# A helical minibinder against a bacterial DUF2190 family protein

The starting design was a helical minibinder of 87 residues, modelled against the strands and loops of a bacterial DUF2190 family protein.

Target sequence: MPIHLLDKTYKIVSPNGVGAGRVVVQGPLPGECTLPAAENAPGLLGITMHSQLSEGRAVTVRKAGIAEVVAAGAIPAGAPVIAAGSSGKVKQATASPGTKLNCLGFAETTAVTDGDIIEVFISIHEHTA

Starting binder sequence: SKEKLKEAEKIFLSMSPKELKEFIELFEKNPKYKSQRLAIQELRAILEAVKEDGGKPSENQIKNFKRLMTDSPKFLRAFLEFYRENR

The two are predicted to dock like this:
Amino acid sequence: MPIHLLDKTYKIVSPNGVGAGRVVVQGPLPGECTLPAAENAPGLLGITMHSQLSEGRAVTVRKAGIAEVVAAGAIPAGAPVIAAGSSGKVKQATASPGTKLNCLGFAETTAVTDGDIIEVFISIHEHTA
Amino acid sequence: SKEKLKEAEKIFLSMSPKELKEFIELFEKNPKYKSQRLAIQELRAILEAVKEDGGKPSENQIKNFKRLMTDSPKFLRAFLEFYRENR
């Protein structure tokens, strides 16, 4: 069950906006958000609570609490998660030893395959693999 | 697949806003597709954008539809399956 502790409205600056349940990162200016540029993107802000498909318009982002997000593949419950790429999906935070991982938080539920909806406890932190 | 994506796009372009609204309402109610609720919500957001554009999908809304289906292959299959069952 999602739980909101802190939601904040951002201006989405991605050309085609953003879907619901997607990771967003800091945009070029304060108060802006955008889709991640790549897997393991830094500058995490949180998870979108609804779709906003028009660039330059408002989207509500959950910054603290538990939110639903789309998975890009299998994720065990309890695993830390990172941005999977420009889709704004999440994946399990894994990499070669020594890689800094920009974690969004921890999976509260299990993803079996790409497209599954999971709950994530948002706890933005770094982890070195 | 590219073939399934082309089929889905053709279906999307064949529906009026009223037809798409009715399709989405039936899709949302079907418990078989509960796991697809975020994708269905995004499809509803595309419908609202189509209405704002005067009822005919713009190039941007076609692009948004294609992105949704490419990002969620599971939803692409569900969309086609539900359409065929509810023609």

Helix 3 of the binder supplied much of the interface. Its R37 and E42 formed salt bridges with target E68 and R22, respectively, while R37 and L38 rested against target I117 and A45 against target L53. From helix 4, R67 hydrogen-bonded to the backbone of target N16, and D71 paired with target R22 while making a backbone hydrogen bond with target K89. In helix 5, K74 lay against target T113 and formed a salt bridge with target D116.

All structures and binding changes described here are computational predictions, not experimental observations. Each candidate carried one mutation and was compared with the parent sequence, meaning the best design up to that point.

## Helix 3 and the loop after helix 4

The first candidate, E42V, was predicted to weaken binding greatly. The glutamate had formed a salt bridge with target R22, and with valine in its place the binder could not be positioned reliably. A short, uncharged side chain cannot pair with arginine, and valine is also a poor helix former, so either property may have contributed.

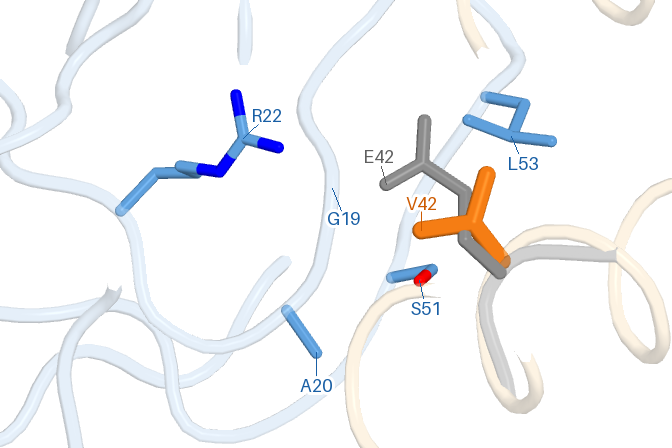
Binder mutation E42V, with the old side chain in gray, the new one in orange, and target G19, A20, R22, S51 and L53 in blue. Dashes in these pictures mark polar contacts in a single prediction; only those that persist from model to model count as bonds in the text.

Q41T scored below the parent sequence. The glutamine had only grazed target A20, H50 and S51, and the threonine candidate gave no dependable model of the complex. Such faint original contacts did little to explain the loss.

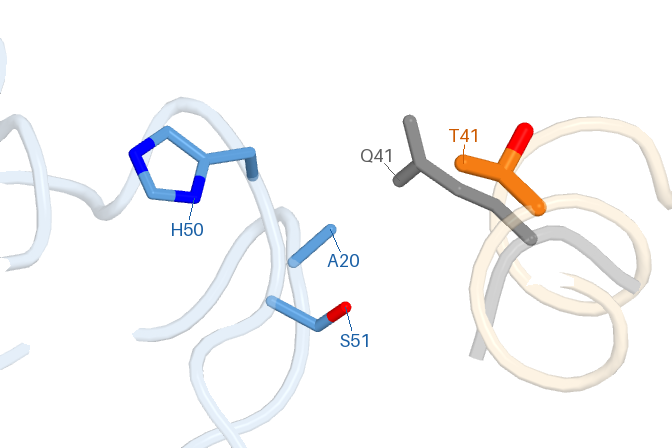
Q41T beside target A20, H50 and S51.

In the loop after helix 4, S72W was predicted to be harmless. Serine had made glancing contact with target K89, whereas tryptophan spread across target R22, V70 and I117. There was evidently room for a large ring, but covering more surface brought no clear benefit, and serine was retained.

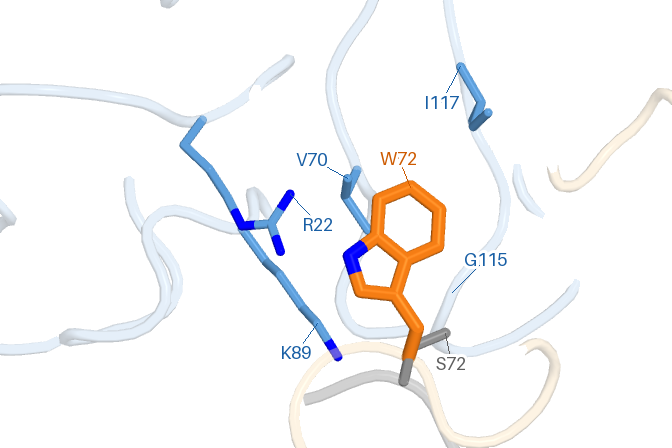
S72W with target R22, V70, K89 and I117.

With R37W, the modelled interaction got weaker. Arginine had both paired with target E68 and leaned on target I117, and no convincing placement emerged for the mutant. Tryptophan offers nonpolar surface but no positive charge, which suggested that the salt bridge was worth keeping.

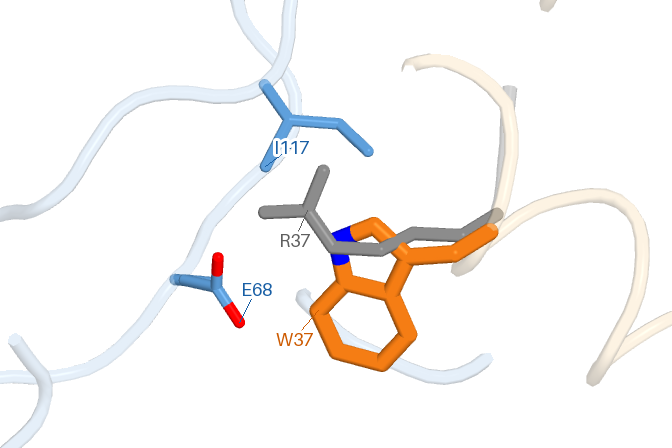
R37W near target E68 and I117.

## Along helix 3 toward target L53

A45W was expected to be a much weaker binder. Alanine had sat directly against target L53, and after the mutation the binder's position became uncertain. A plausible reading is that helix 3 approached the target too closely here to accept an indole ring easily.

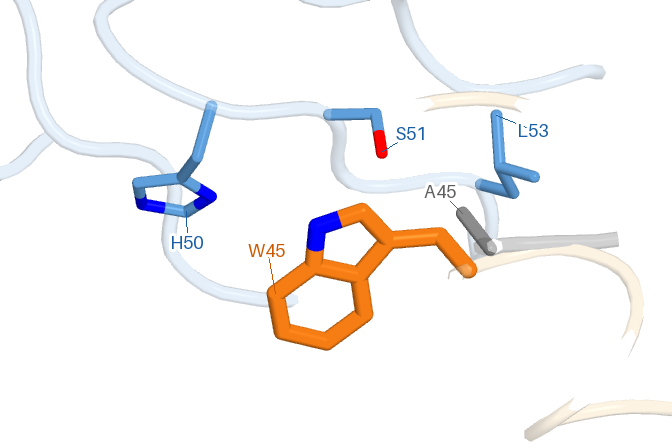
A45W facing target H50, S51 and L53.

Q41D was predicted to strengthen binding, and this candidate became the parent sequence. Aspartate, like the glutamine before it, only brushed target A20, H50 and S51. A short carboxylate is a reasonable partner for serine and histidine, but the contacts in this comparison did not account for the gain.

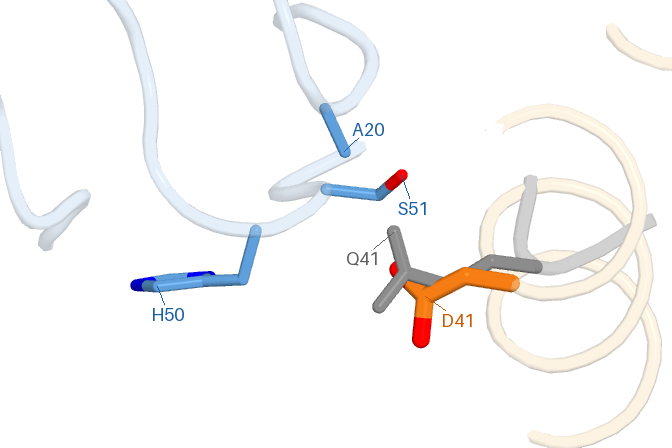
Q41D beside target A20, H50 and S51.

A45W was tried again, now alongside D41, and scored below the new parent sequence. This time the tryptophan could be placed: it lay against target H50, S51 and Q52, in place of alanine's contact with target L53. The broader contact did not pay, consistent with a site better suited to a small side chain.

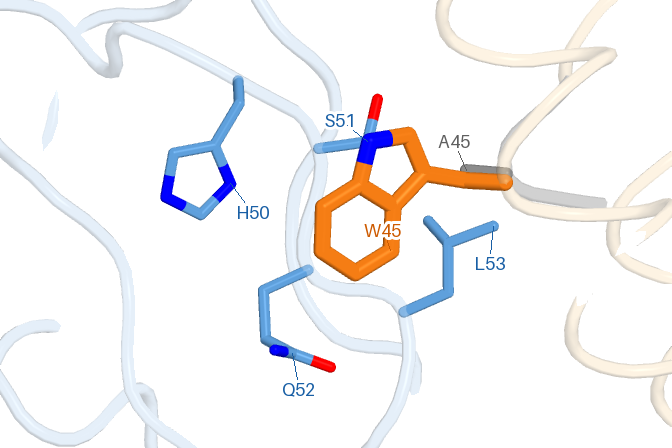
A45W in the D41 background, with target H50, S51, Q52 and L53.

The mutation E42S was predicted to be harmful. Glutamate had lain against target G19 and paired with target R22, while serine instead hydrogen-bonded to target S51. Binder L38 and D41 gained contact with target A20, but R67 lost its bond to target N16, and D71 lost its links to target R22 and K89. Shortening this side chain therefore seemed to shift the binder at the expense of helix 4.

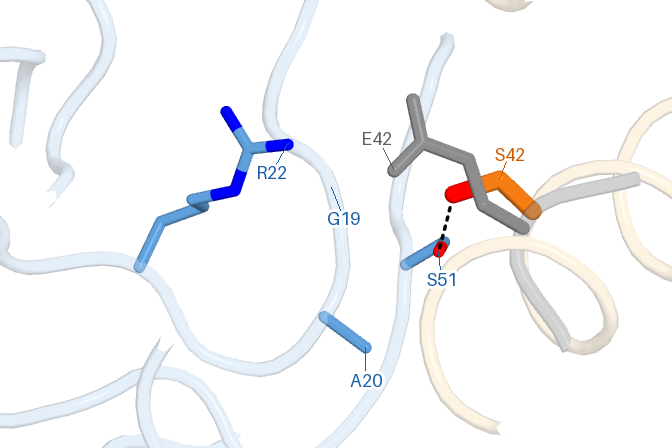
E42S among target G19, A20, R22 and S51.

A49L scored far above the parent sequence and was carried forward with Q41D. Alanine had made no lasting contact from this position, farther along helix 3, but leucine reached target L53. A salt bridge also appeared between binder E52 and target R57. The likely explanation is that the two leucines buried nonpolar surface against each other and steadied this end of the helix, helping the charged pair to form.

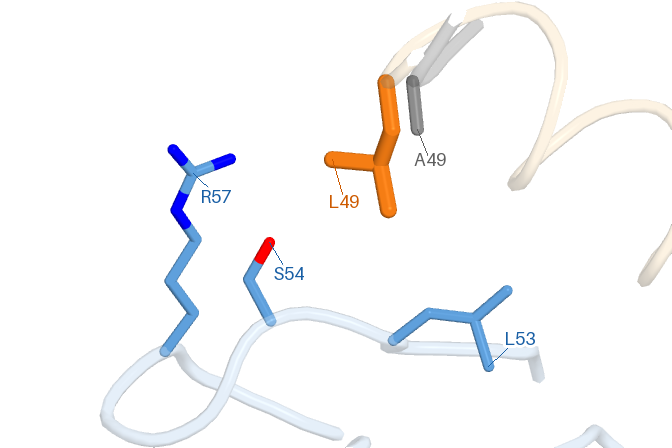
A49L with target L53, S54 and R57.

## Helix 4 and target N16

The modelled interaction became weaker with R67Q. Arginine had rested against target N16 and hydrogen-bonded to its backbone, whereas glutamine made no persistent contact, probably because it was too short. The salt bridge between binder E42 and target R22, which came and went among the models, reappeared here without making up the difference.

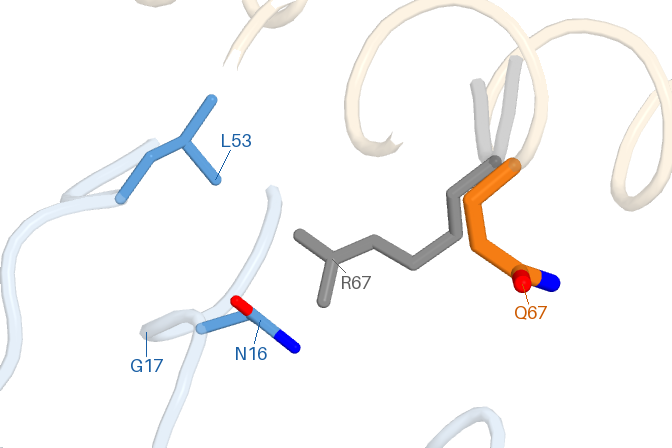
R67Q near target N16, G17 and L53.

One helical turn earlier, K63N scored about level with the parent sequence and was not adopted. Lysine had only skimmed target N16, and asparagine found no regular partner. The hydrogen bond from binder R67 to the backbone of target N16 also disappeared, so losing that bond alone may not have been the whole cost of R67Q.

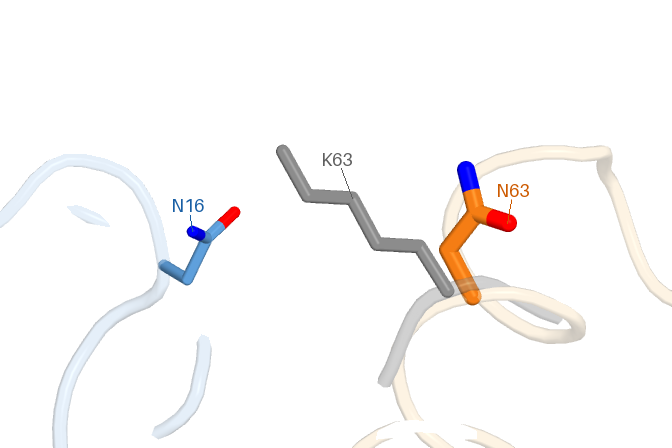
K63N beside target N16.

## Packing sites on helices 3 and 4

L38Y was predicted to weaken binding. Leucine had contacted target I117, and tyrosine extended that contact to target A20, G21 and E68, adding a hydrogen bond to E68. However, two interactions present in the parent sequence by this stage were lost: a hydrogen bond from binder D41 to the backbone of target S51, and the contact of binder I46 with target L53. Local gains thus came with losses farther along helix 3, although these need not have caused the decline.

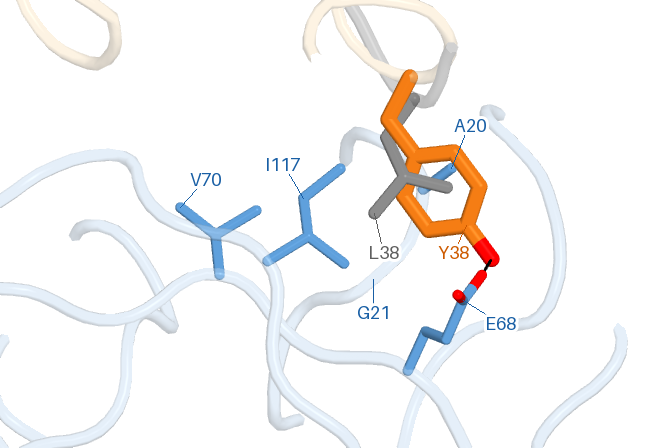
L38Y with target A20, G21, E68 and I117.

With A45Y, the modelled interaction got much weaker. Tyrosine kept alanine's contact with target L53, added target S51 and Q52, and hydrogen-bonded to Q52. Meanwhile, binder D41 lost its hydrogen bonds to target S51, and binder E52 lost its salt bridge with target R57. Losses on both sides of the mutation suggested that the ring wedged helix 3 away from its partners.

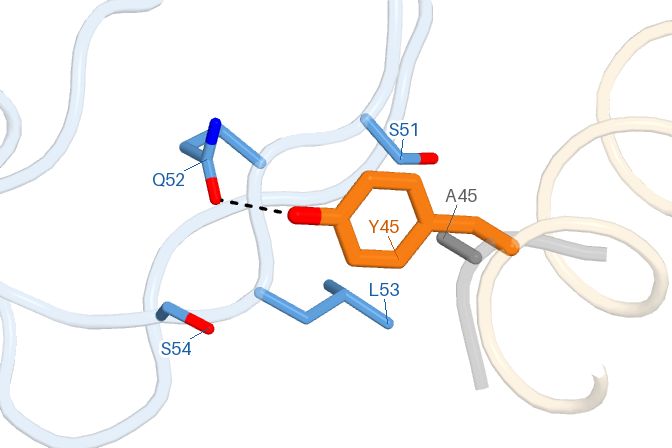
A45Y facing target S51, Q52, L53 and S54.

L38F left predicted binding essentially unchanged, and leucine stayed. Like tyrosine, phenylalanine reached beyond target I117 to A20, G21 and E68, and it cost the same contacts at binder D41 and I46. In addition, binder N64 came to rest against target N16. Because the two rings differ only by a hydroxyl, that group was the likelier source of tyrosine's penalty than bulk alone, perhaps because its hydrogen bond did not repay the cost of shedding water.

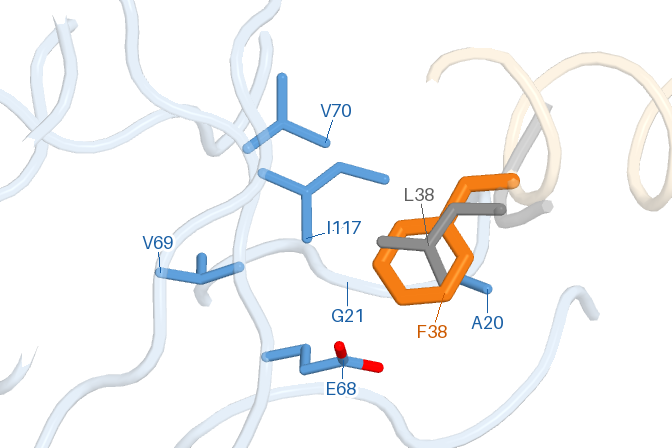
L38F with target A20, G21, E68 and I117.

On helix 4, N60F was expected to give a weaker binder. Asparagine had hydrogen-bonded to target N16, whereas phenylalanine could only lie against it, and binder R67 lost its bond to the backbone of the same residue. This polar part of the target appeared to prefer a hydrogen-bonding partner to a nonpolar cover.

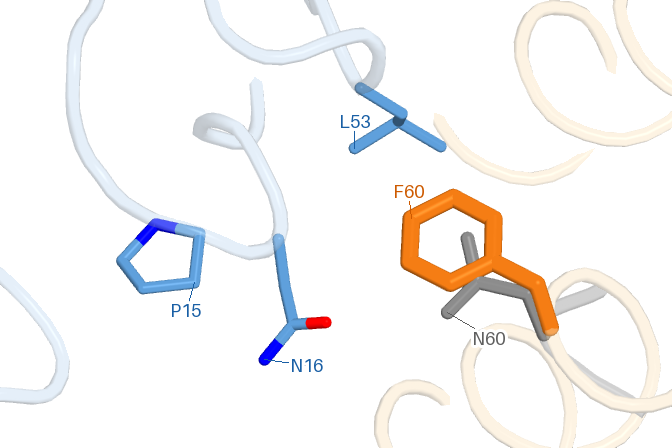
N60F near target P15, N16 and L53.

E42P scored far below the parent sequence. In the parent's model, glutamate lay against target L53, but proline hardly reached target S51 and L53. Binder D41 gained contact with target A20, while L49 parted from target L53 and R67 lost its bond to target N16. Proline lacks both the charge of glutamate and the backbone NH needed within a helix, so it probably added distortion to the loss already seen with valine and serine.

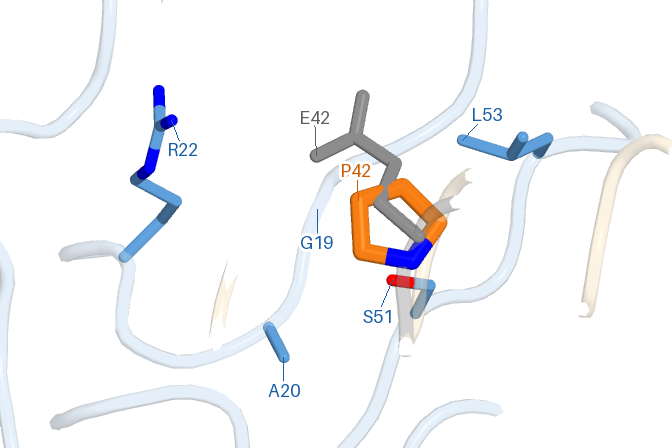
E42P among target G19, A20, R22, S51 and L53.

## Around target R22 and S51

S72H was predicted to be helpful and joined Q41D/A49L in the parent sequence. Serine had scarcely met target R22, whereas histidine hydrogen-bonded to it and settled against target V70. Elsewhere, binder L38 gained contact with target A20 and E68, and E42 with target G19, although R37 left target I117. Histidine may have suited this loop position because it combines a compact ring with a nitrogen able to accept a hydrogen bond, which tryptophan had not offered.

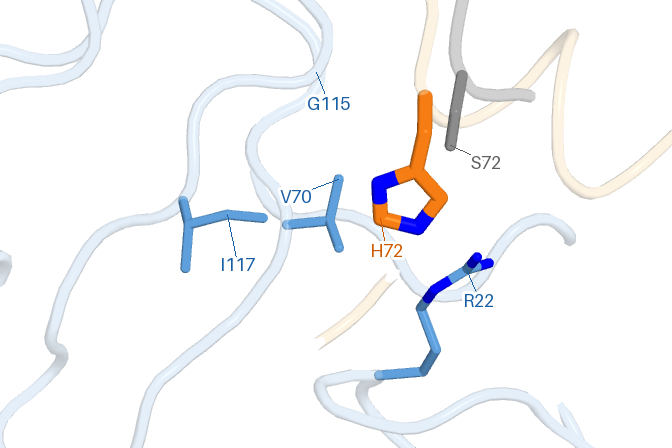
S72H with target R22, V70, G115 and I117.

Replacing that histidine, in H72N, made the modelled interaction weaker. Asparagine retained only a faint contact with target R22, without the hydrogen bond or the contact with target V70. Binder R37 and R67 gained packing against target I117 and N16, respectively, but L38 lost target E68, and E42 lost both target G19 and the salt bridge with R22. Polarity alone was apparently insufficient without the reach and shape of the ring.

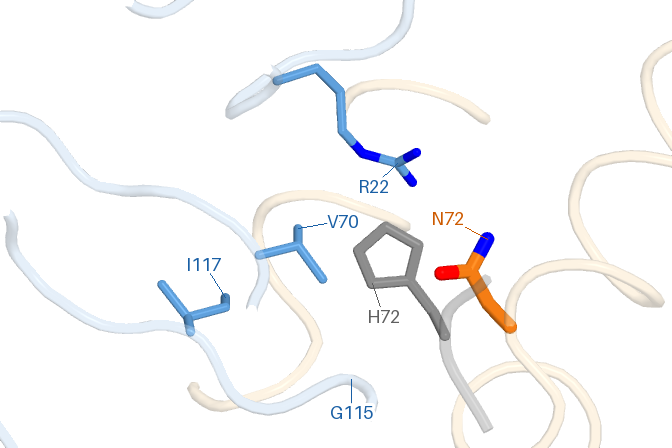
H72N with target R22, V70, G115 and I117.

Back on helix 3, A45D was predicted to be harmful. Aspartate exchanged alanine's contact with target L53 for a hydrogen bond to target S51, while binder D41 lost its own bonds to that serine. Binder L38 also lost contact with target E68, though R67 gained packing against target N16. The two aspartates, a turn apart, may have repelled each other and competed for one partner. Like the aromatic replacements, aspartate was also larger than the alanine it displaced.

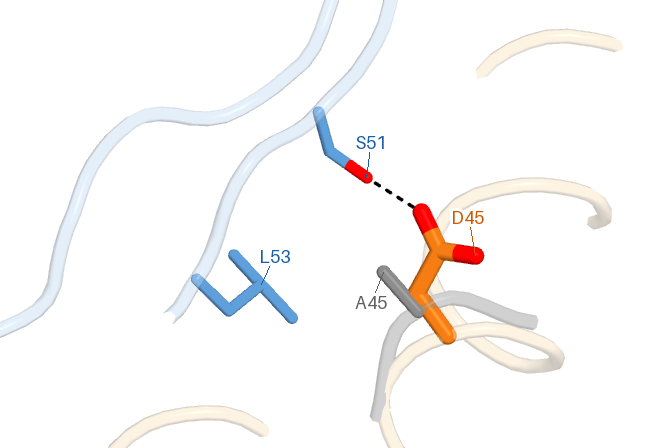
A45D beside target S51 and L53.

## The assembled interface

The best design overall carried Q41D/A49L/S72H. It was expected to be a far stronger binder than the starting design, and its interface was modelled with confidence.

Final binder sequence: SKEKLKEAEKIFLSMSPKELKEFIELFEKNPKYKSQRLAIDELRAILELVKEDGGKPSENQIKNFKRLMTDHPKFLRAFLEFYRENR

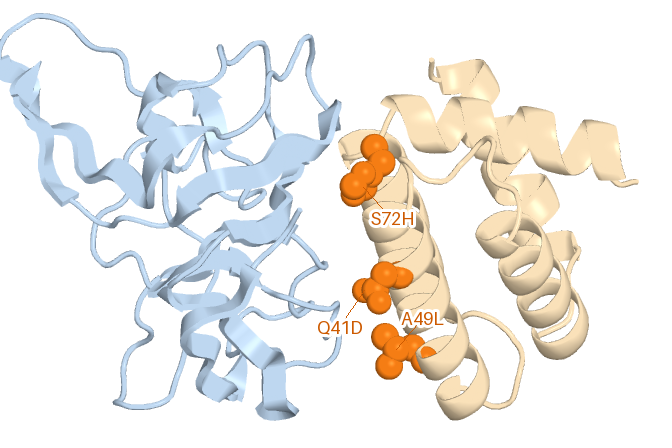
The whole final complex, with the target in pale blue, the binder in pale orange and the side chains of Q41D/A49L/S72H as orange spheres.

The predictions favored a binder whose helix 3 lay close to the target and presented nonpolar side chains to target L53. Binder A45, I46 and L49 formed that patch, and size mattered in opposite ways within it. Extending position 49 to leucine gave the largest predicted gain, whereas position 45 did best as alanine. At position 38, facing target A20, E68 and I117, leucine and phenylalanine served about equally well.

Around this patch, the models favored matched polar partners. On helix 3, these were R37 for target E68, D41 for target S51 and E42 for target R22. On helix 4, N60 and the long side chain of R67 supplied hydrogen bonds to target N16, while position 63 tolerated a change. In the following loop, histidine was the preferred residue at position 72, engaging both target R22 and V70. Binder E52, D71 and K74 formed salt bridges with target R57, R22 and D116, respectively, although their contributions were never tested by mutation.

The predictions argued against bulk or negative charge at binder position 45, tyrosine at 38, threonine at 41, and valine, serine or proline at 42. They also disfavored trading the polar side chains at 37 and 60 for aromatic rings, or shortening R67 to glutamine. Several poorer candidates made new contacts at the mutated residue while losing others elsewhere, so the side chains to favor against this target were those that reached a partner while leaving the rest of the interface largely in place.